Mutations in a nanobody designed against NrdR

The target is the transcriptional repressor NrdR from Heyndrickxia coagulans.

Target sequence: MEETPLIVVKKDGNREEFNREKILRGLIKACEKRPVSLDQLEKISMEIEKEIRRQGYTEVSSTLIGEMVMDRLSKVDEVAYVRFASVYRQFKDLNVFLDELKELLNKNA

Starting nanobody, numbered sequentially along the chain: EVQLVESGGGLVQAGESLRLSCAASGSISSFSEMGWYRQPPGKQREGVAAITSEGIKSYAESVKGRFAISKANAKNTVYLQMNSLRPEDTAVYYCKVWRFGGKYWGQGTQVTVSS

Predicted structure:
């Protein structure tokens, strides 16, 4: 059986093959010392890949992947979400970051 | 609060073109990614095309070469140019916006392609 390759287009335009282990490593780092099991993180990484492939894309942005990770983390552990978002977005403006957090809190309330 | 308004849907004959637009309004001035999804009759919603704030474009294989996504940053608007339409493209087309793990959907616009 031939598997269709999935390409990730990074913010700088560089391309690399999709690697679920890279997503998992980011999840583990974000959840360090948080009450979130490795099994949960593996499930999240698998669900993200499954959804991307189900949608029919052969190329996806790293931005979309980051958003999907943040979506899942916001429902699992808010501290891990903030850790991931702060690294992923590399904010230059604290007010922009605070506005985004306020929207997340309204979504989860 | 984010509000999304789709427009440009309609009934066309196979081989013709349509242009969809999605305008984002409300309290949000920028997005991580905006895109289009569609739900064909009796099927699950599927991805069509997306564009990031940096201009990185993505397409589903089924529309590559026929559809083109673009954006107008000054208006928080994305466009989907749909060329060489086929009956299989018949669906409700939804605009979707991603911002910090939040996802926002439009109400959808019907596109019907007759043979």
């Amino acid at each position: 059986m031939e598997e269709t390759p999935l390409i990730v287009v990074k913010k700088d335009g560089n391309r690399e093959e999709f690697n679920r282990e890279k997503i998992l490593r980011g999840l583990i780092k974000a959840c360090e010392k948080r009450p979130v099991s490795l099994d949960q993180l593996e499930k999240i990484s698998m669900e993200i890949e499954k959804e991307i492939r189900r949608q029919g894309y052969t190329e996806v942005s790293s931005t979309l992947i980051g958003e999907m990770v943040m979506d899942r983390l916001s429902k699992v552990d808010e501290v891990a979400y903030v850790r991931f978002a702060s690294v992923y977005r590399q904010f230059k403006d604290l007010n922009v970051f605070l506005d985004e957090l306020k929207e997340l809190l309204n979504k989860n309330a | 609060e984010v509000q999304l308004v789709e427009s440009g849907g309609g009934l066309v004959q196979a081989g013709e073109s349509l242009r969809l637009s999605c305008a984002a309004s409300g309290s949000i001035s920028s997005f991580s990614e905006m895109g289009w999804y569609r739900q064909p009759p009796g099927k699950q919603r599927e991805g069509v095309a997306a564009i990031t704030s940096e201009g990185i474009k993505s397409y589903a294989e089924s529309v590559k070469g026929r559809f083109a996504i673009s954006k107008a940053n000054a208006k928080n608007t994305v466009y989907l140019q749909m060329n060489s339409l086929r009956p299989e493209d018949t669906a409700v087309y939804y605009c979707k916006v991603w911002r910090f793990g939040g996802k926002y959907w439009g109400q959808g616009t019907q596109v019907t392609v007759s043979s």

All structures and binding changes described here are computed predictions rather than measurements.

1. The first mutant combines A50S in CDR2 with F100Y in CDR3. Binder A50 only grazes target Y57, while F100 lies against target M70, R89, F91 and E100 and forms backbone hydrogen bonds to target E67 and Y81. The model predicts improved binding, and this mutant becomes the running best. S50 remains marginal. Y100 keeps both backbone bonds but trades target M70 and F91 for V96 and F97, and binder Y104 gains a hydrogen bond to target E100. A reseated CDR3 may explain the gain, although the two mutations are not separated.

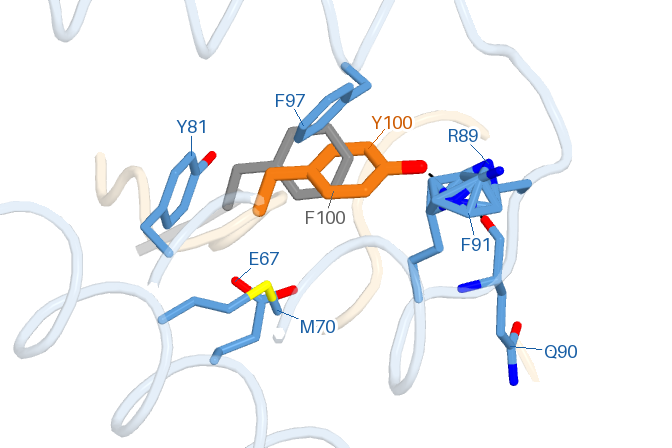
F100Y near target E67, Y81, R89 and F97, with the old side chain in gray, the new one in orange and target residues in blue. The close-ups each come from a single predicted structure, whose polar contacts are dashed; a bond that most other predictions lack is treated as absent in the text.

2. Y59F in CDR2 is paired with G102K in CDR3. Binder Y59 lightly brushes target Y57 and T58, and G102 does the same to target E67 and E100. With these mutations, the binder is predicted to hold the target more firmly, and both are carried forward. F59 is still peripheral, whereas K102 forms a salt bridge with target E103. A positive charge plausibly suits this acidic helix, but the credit belongs to the pair.

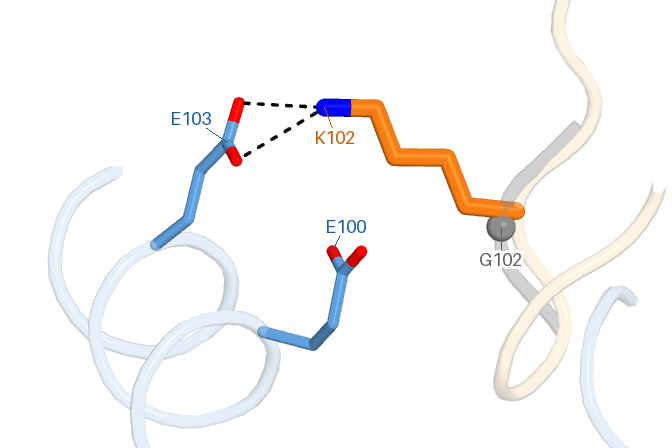
G102K with target E100 and E103.

3. This mutant carries S58F in CDR2 and G101R in CDR3. Binder S58 rests on target Y57, and G101 hydrogen-bonds through its backbone to target E67. Introducing the pair is expected to lower binding sharply, so the running best is unchanged. F58 spreads over target V9, E59, V60 and S61. R101 reaches target M70, D71, S74 and Y81 and forms a salt bridge with target E100. Despite these additions, binder W98 loses target D71 and binder T52 loses target T63, suggesting that the added bulk disturbs the fit.

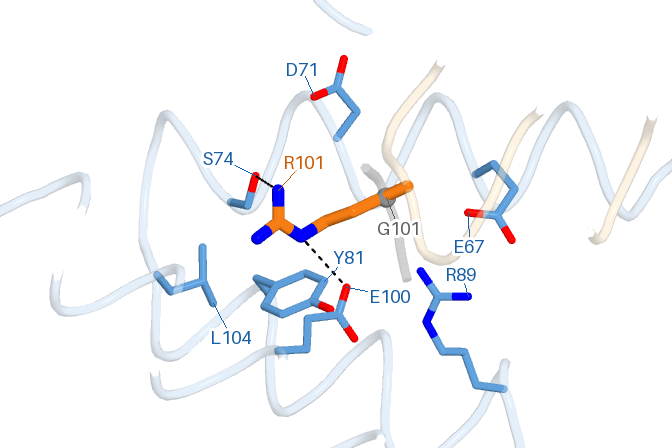
G101R with target E67, D71, S74, Y81 and E100.

4. Y100T removes a binder ring that contacts target R89, V96, F97 and E100. Compared with the running best, the variant is predicted to bind more weakly and is set aside. T100 retains the backbone bonds to target E67 and Y81, touches target F91 and hydrogen-bonds to target E100, but loses target R89, V96 and F97. Threonine is probably too short to cover this partly hydrophobic surface, and one new polar bond does not make up for it.

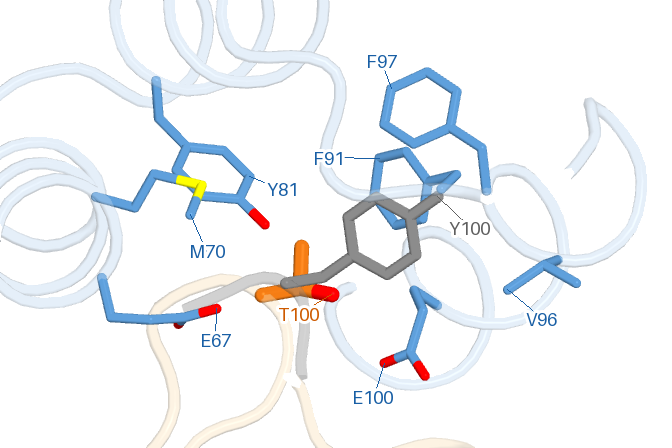
Y100T with target E67, Y81, F91, V96, F97 and E100.

5. S58Y alone replaces the small CDR2 residue that rests on target Y57. The mutant's predicted affinity rises above that of the running best, which it replaces. Y58 keeps target Y57 and extends across the target strand at E59, V60 and S61 to the helix residue L64. Binder E33 gains hydrogen bonds to target S61 and the backbone of target L64. The ring probably fills space that serine leaves open, which also casts suspicion on G101R in mutant 3.

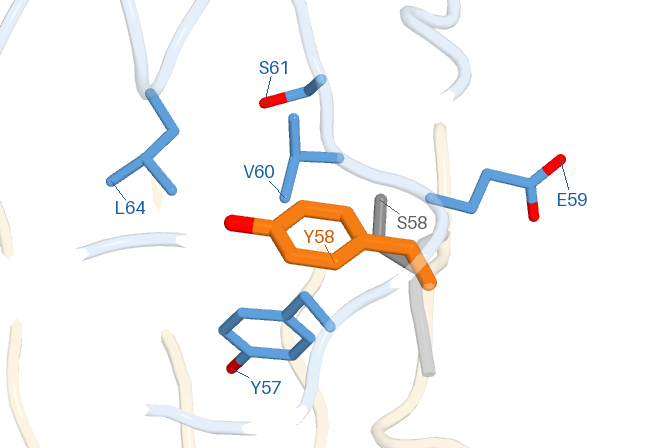
S58Y with target Y57, E59, V60, S61 and L64.

6. Y58V is combined with G101R, changing the binder ring that spans five target residues and the glycine bonded to target E67. In the model, the complex seems far more loosely bound, and neither mutation is kept. V58 touches only target E59 and V60. R101 again forms a salt bridge with target E100, but its backbone bond to target E67 is gone. Both the reduced coverage in CDR2 and crowding in CDR3 could contribute.

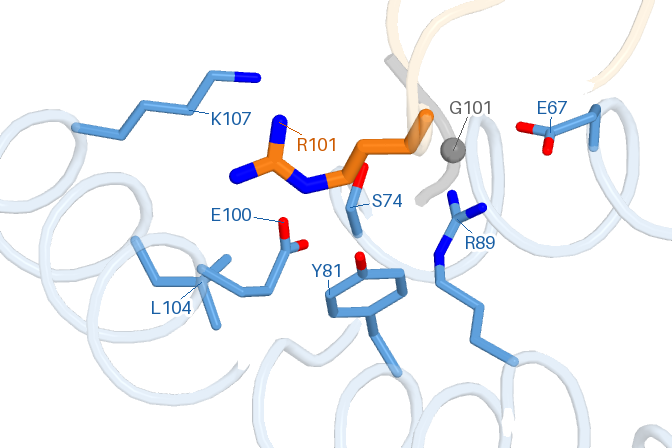
G101R with target E67, S74, Y81 and E100.

7. The next mutant has S32N in CDR1 and K57I in CDR2. Binder S32 hydrogen-bonds to target E67, and K57 has no lasting contact with the target. The model reports essentially unaltered binding, so the running best stands. N32 hydrogen-bonds to both target E67 and R89, while I57 stays clear of the interface. The extra bond brings no evident benefit, perhaps because it merely replaces bonds to water.

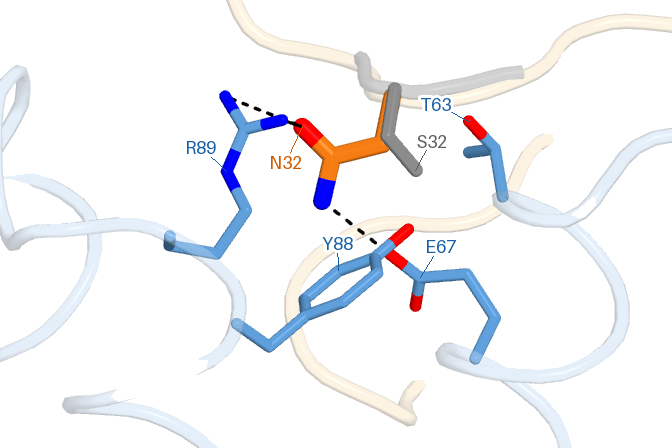
S32N with target T63, E67, Y88 and R89.

8. Y100M and G101K alter neighboring CDR3 residues. Both bond through the backbone to target E67, and Y100 also bonds to target Y81 and covers target R89, V96, F97 and E100. With this pair, the binder is predicted to hold the target much less firmly, and the mutant is dropped. M100 loses both backbone bonds along with target V96 and F97. K101 keeps its own backbone bond and forms a salt bridge with target E100. Charge pairing apparently cannot compensate for a poorly seated loop.

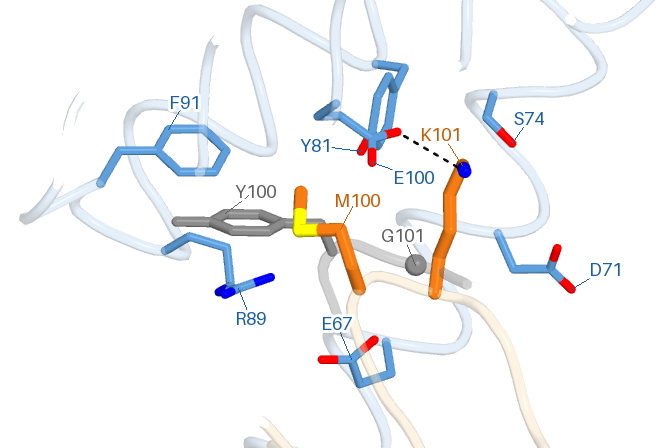
Y100M and G101K with target E67, D71, Y81, R89 and E100.

9. E54D and K57I both lie in CDR2, where binder E54 leans on target K11 and K57 makes no persistent contact. Introducing them is expected to leave binding about the same, and they are not adopted. D54 still meets target K11, and I57 again finds no partner. The shorter acid preserves the negative charge beside the lysine, which may be why little changes.

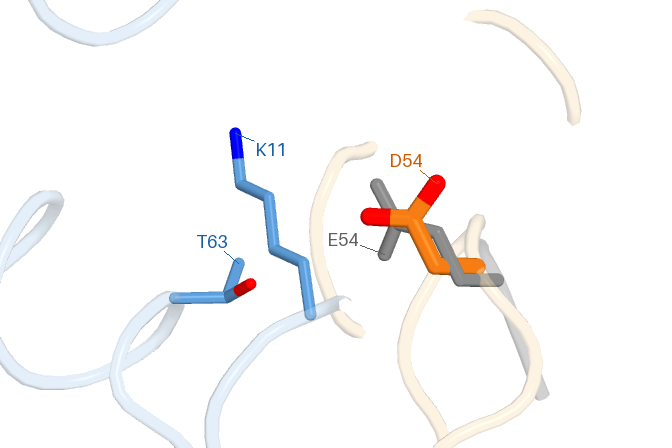
E54D with target K11 and T63.

10. E54L is paired with G101N, replacing the binder acid beside target K11 and the glycine bonded to target E67. Against the running best, this variant is predicted to bind far more weakly and is discarded. The model cannot place it reliably on the target, so no contacts explain the result. The recurrence of a position 101 mutation is suggestive, but loss of the acid may also matter.

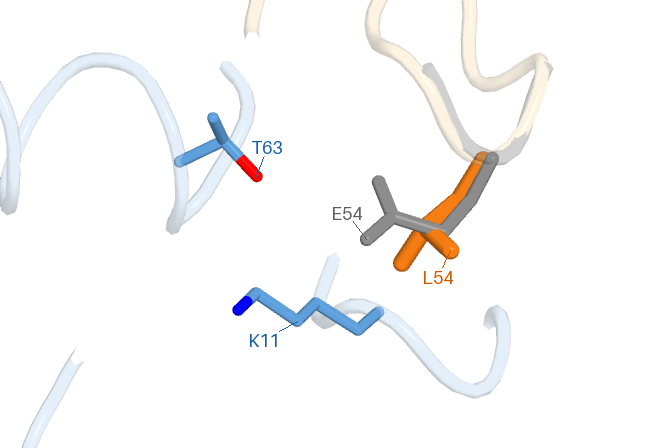
E54L near target K11 and T63, with the variant superimposed on the earlier design's pose.

11. This mutant joins T52S in CDR2 with G101T. Binder T52 sits against target T63, and G101 supplies its backbone bond to target E67. Computed affinity sinks far below that of the running best, which is retained. S52 hardly reaches the target. T101 touches target Y81, but positions 100 and 101 both lose their backbone bonds to target E67, and binder R99 loses its salt bridge to target E100. Glycine may allow a close approach or backbone shape that larger residues disfavor, though T52S is not tested alone.

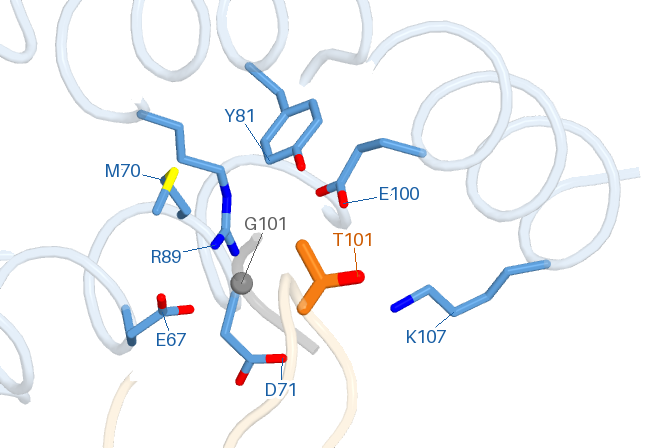
G101T with target E67, M70, Y81 and E100.

12. S32H is combined with R99A in CDR3. Binder S32 hydrogen-bonds to target E67, while R99 lies on target V96 and forms a salt bridge with target E100. The modelled complex seems much more loosely bound, and the pair is rejected. No dependable binding arrangement emerges. Alanine can supply neither the charge nor the reach of arginine, a plausible cause, but the bulkier histidine could also interfere.

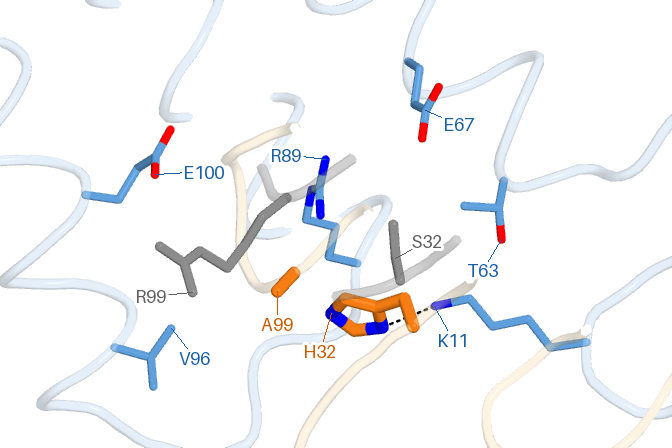
S32H and R99A with target E67, R89, V96 and E100.

13. R99P and Y104T replace two CDR3 residues that engage target E100, through a salt bridge and a hydrogen bond respectively. The model predicts severely impaired binding, leaving the running best in place. P99 touches only target R89, and T104 has no stable contact. Binder W98 also loses target M68 and D71, and Y100 loses its backbone bond to target E67. Besides removing a charge, proline restricts the backbone and may distort the surrounding loop.

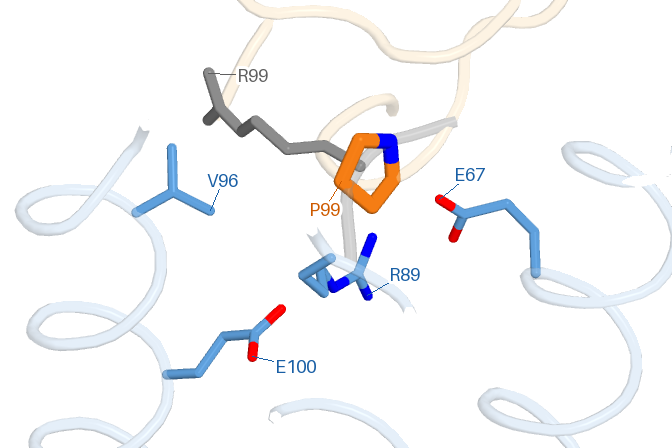
R99P with target E67, R89, V96 and E100.

14. Y104H alone changes the binder tyrosine that hydrogen-bonds to target E100. With this mutation, the binder is predicted to hold the target about as firmly, and Y104 is kept. H104 makes no sustained contact, and the salt bridge between binder K103 and target D71 also disappears. Both interactions therefore seem dispensable, which points toward R99P as the larger problem in mutant 13.

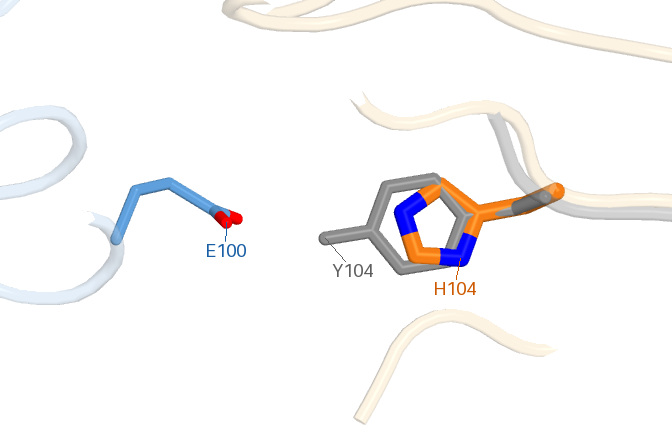
Y104H with target E100.

15. E54W and R99V replace the binder acid next to target K11 and the arginine that contacts target V96 and E100. Introducing both is expected to reduce binding greatly, so neither is carried forward. The predicted placement is too uncertain for contacts to be read. As in mutants 12 and 13, a large loss accompanies removal of R99, although a bulky tryptophan at position 54 may share the blame.

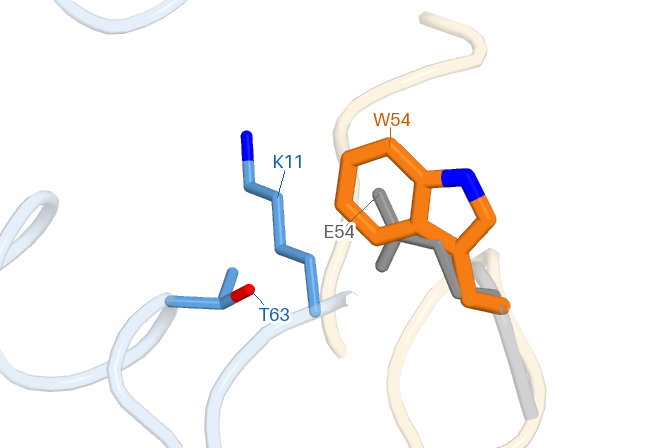
E54W near target K11 and T63, with the variant overlaid on the earlier design's pose.

16. E54D, now on its own, shortens the binder side chain that leans on target K11. The variant and the running best are predicted to bind about equally, and E54 stays. D54 only skims target K11, and binder Y37 and Y58 lose contact with target Q55 and L64 respectively. Together with mutant 9, this suggests that close packing against the lysine matters little when the charge is preserved.

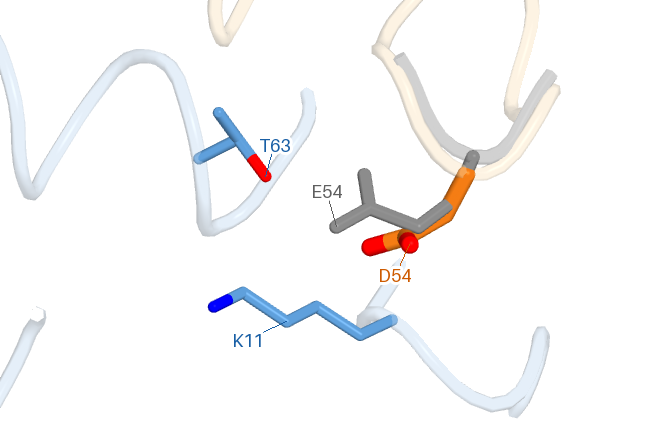
E54D alone, with target K11 and T63.

17. E54F is paired with Y100A, changing the binder acid beside target K11 and the ring that covers target R89, V96, F97 and E100. The mutant's expected affinity falls far below that of the running best, and it is not kept. The model settles on no trustworthy pose. Stripping position 100 to a methyl group is a likely contributor, given the loss with Y100T, but the share due to E54F is unknown.

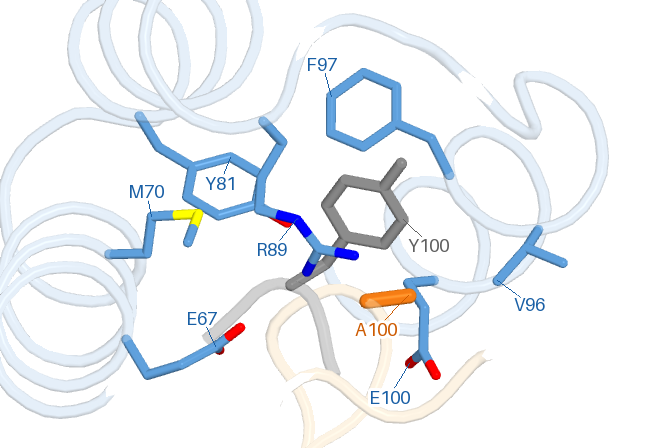
Y100A near target R89, V96, F97 and E100, with the variant placed on the earlier design's pose.

18. This mutant carries Y58I and K102S. Binder Y58 covers target Y57, E59, V60, S61 and L64, while K102 now only brushes target E67, E100 and E103. The predicted complex seems about as tightly bound, and the running best is unchanged. I58 contacts just target V9 and E59, and S102 hydrogen-bonds to target E100. Either isoleucine is an adequate hydrophobic substitute or gains around CDR3 offset a loss in CDR2.

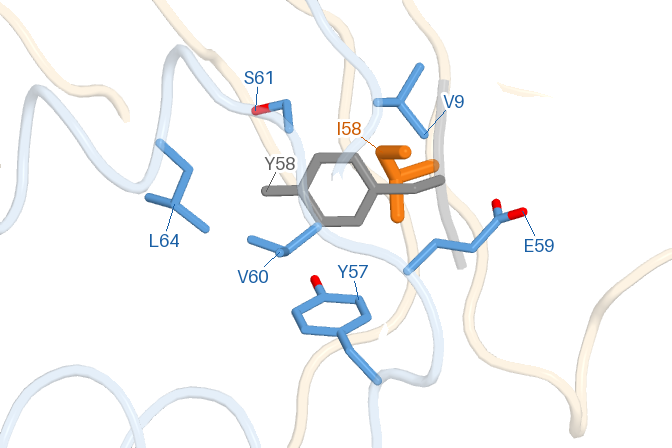
Y58I with target V9, Y57, E59, V60, S61 and L64.

The best design overall is mutant 5, which carries A50S, S58Y, Y59F, F100Y and G102K. It is predicted to bind far better than the starting nanobody, and its interface is modelled with confidence.

Final sequence: EVQLVESGGGLVQAGESLRLSCAASGSISSFSEMGWYRQPPGKQREGVASITSEGIKYFAESVKGRFAISKANAKNTVYLQMNSLRPEDTAVYYCKVWRYGKKYWGQGTQVTVSS

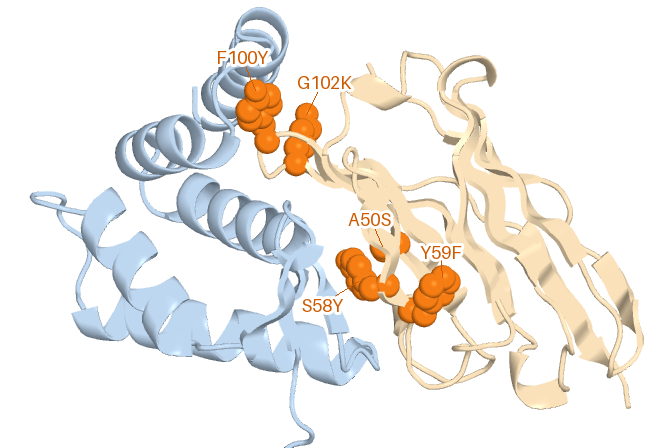
The whole final complex, with the target in pale blue, the binder in pale orange and side chains that differ from the start as orange spheres.

The predictions favor a binder whose CDR3 sits closely against the target's helices. They favor arginine at binder position 99 to pair with target E100, an aromatic ring at 100 to cover target R89, V96 and F97, and glycine at 101, with the backbone of the latter two bonded to target E67. The ring is supported by a single mutation, whereas the evidence for R99 and G101 comes from double mutants, all with large predicted losses. Binder W98 lies on target L64, E67, M68 and D71, and the framework meets target R54, Q55 and G56, but these binder positions are never varied.

In CDR2, the predictions favor tyrosine over serine at position 58 to cover the target surface from Y57 to L64, with isoleucine tolerated alongside K102S. Either acid serves at position 54, where hydrophobic replacements are untested in isolation. Binder positions 57, 102 and 104 appear more forgiving. The changes to avoid are adding a side chain at 101, removing the arginine at 99 and giving up the ring at 100, even when the replacement offers a new salt bridge or hydrogen bond.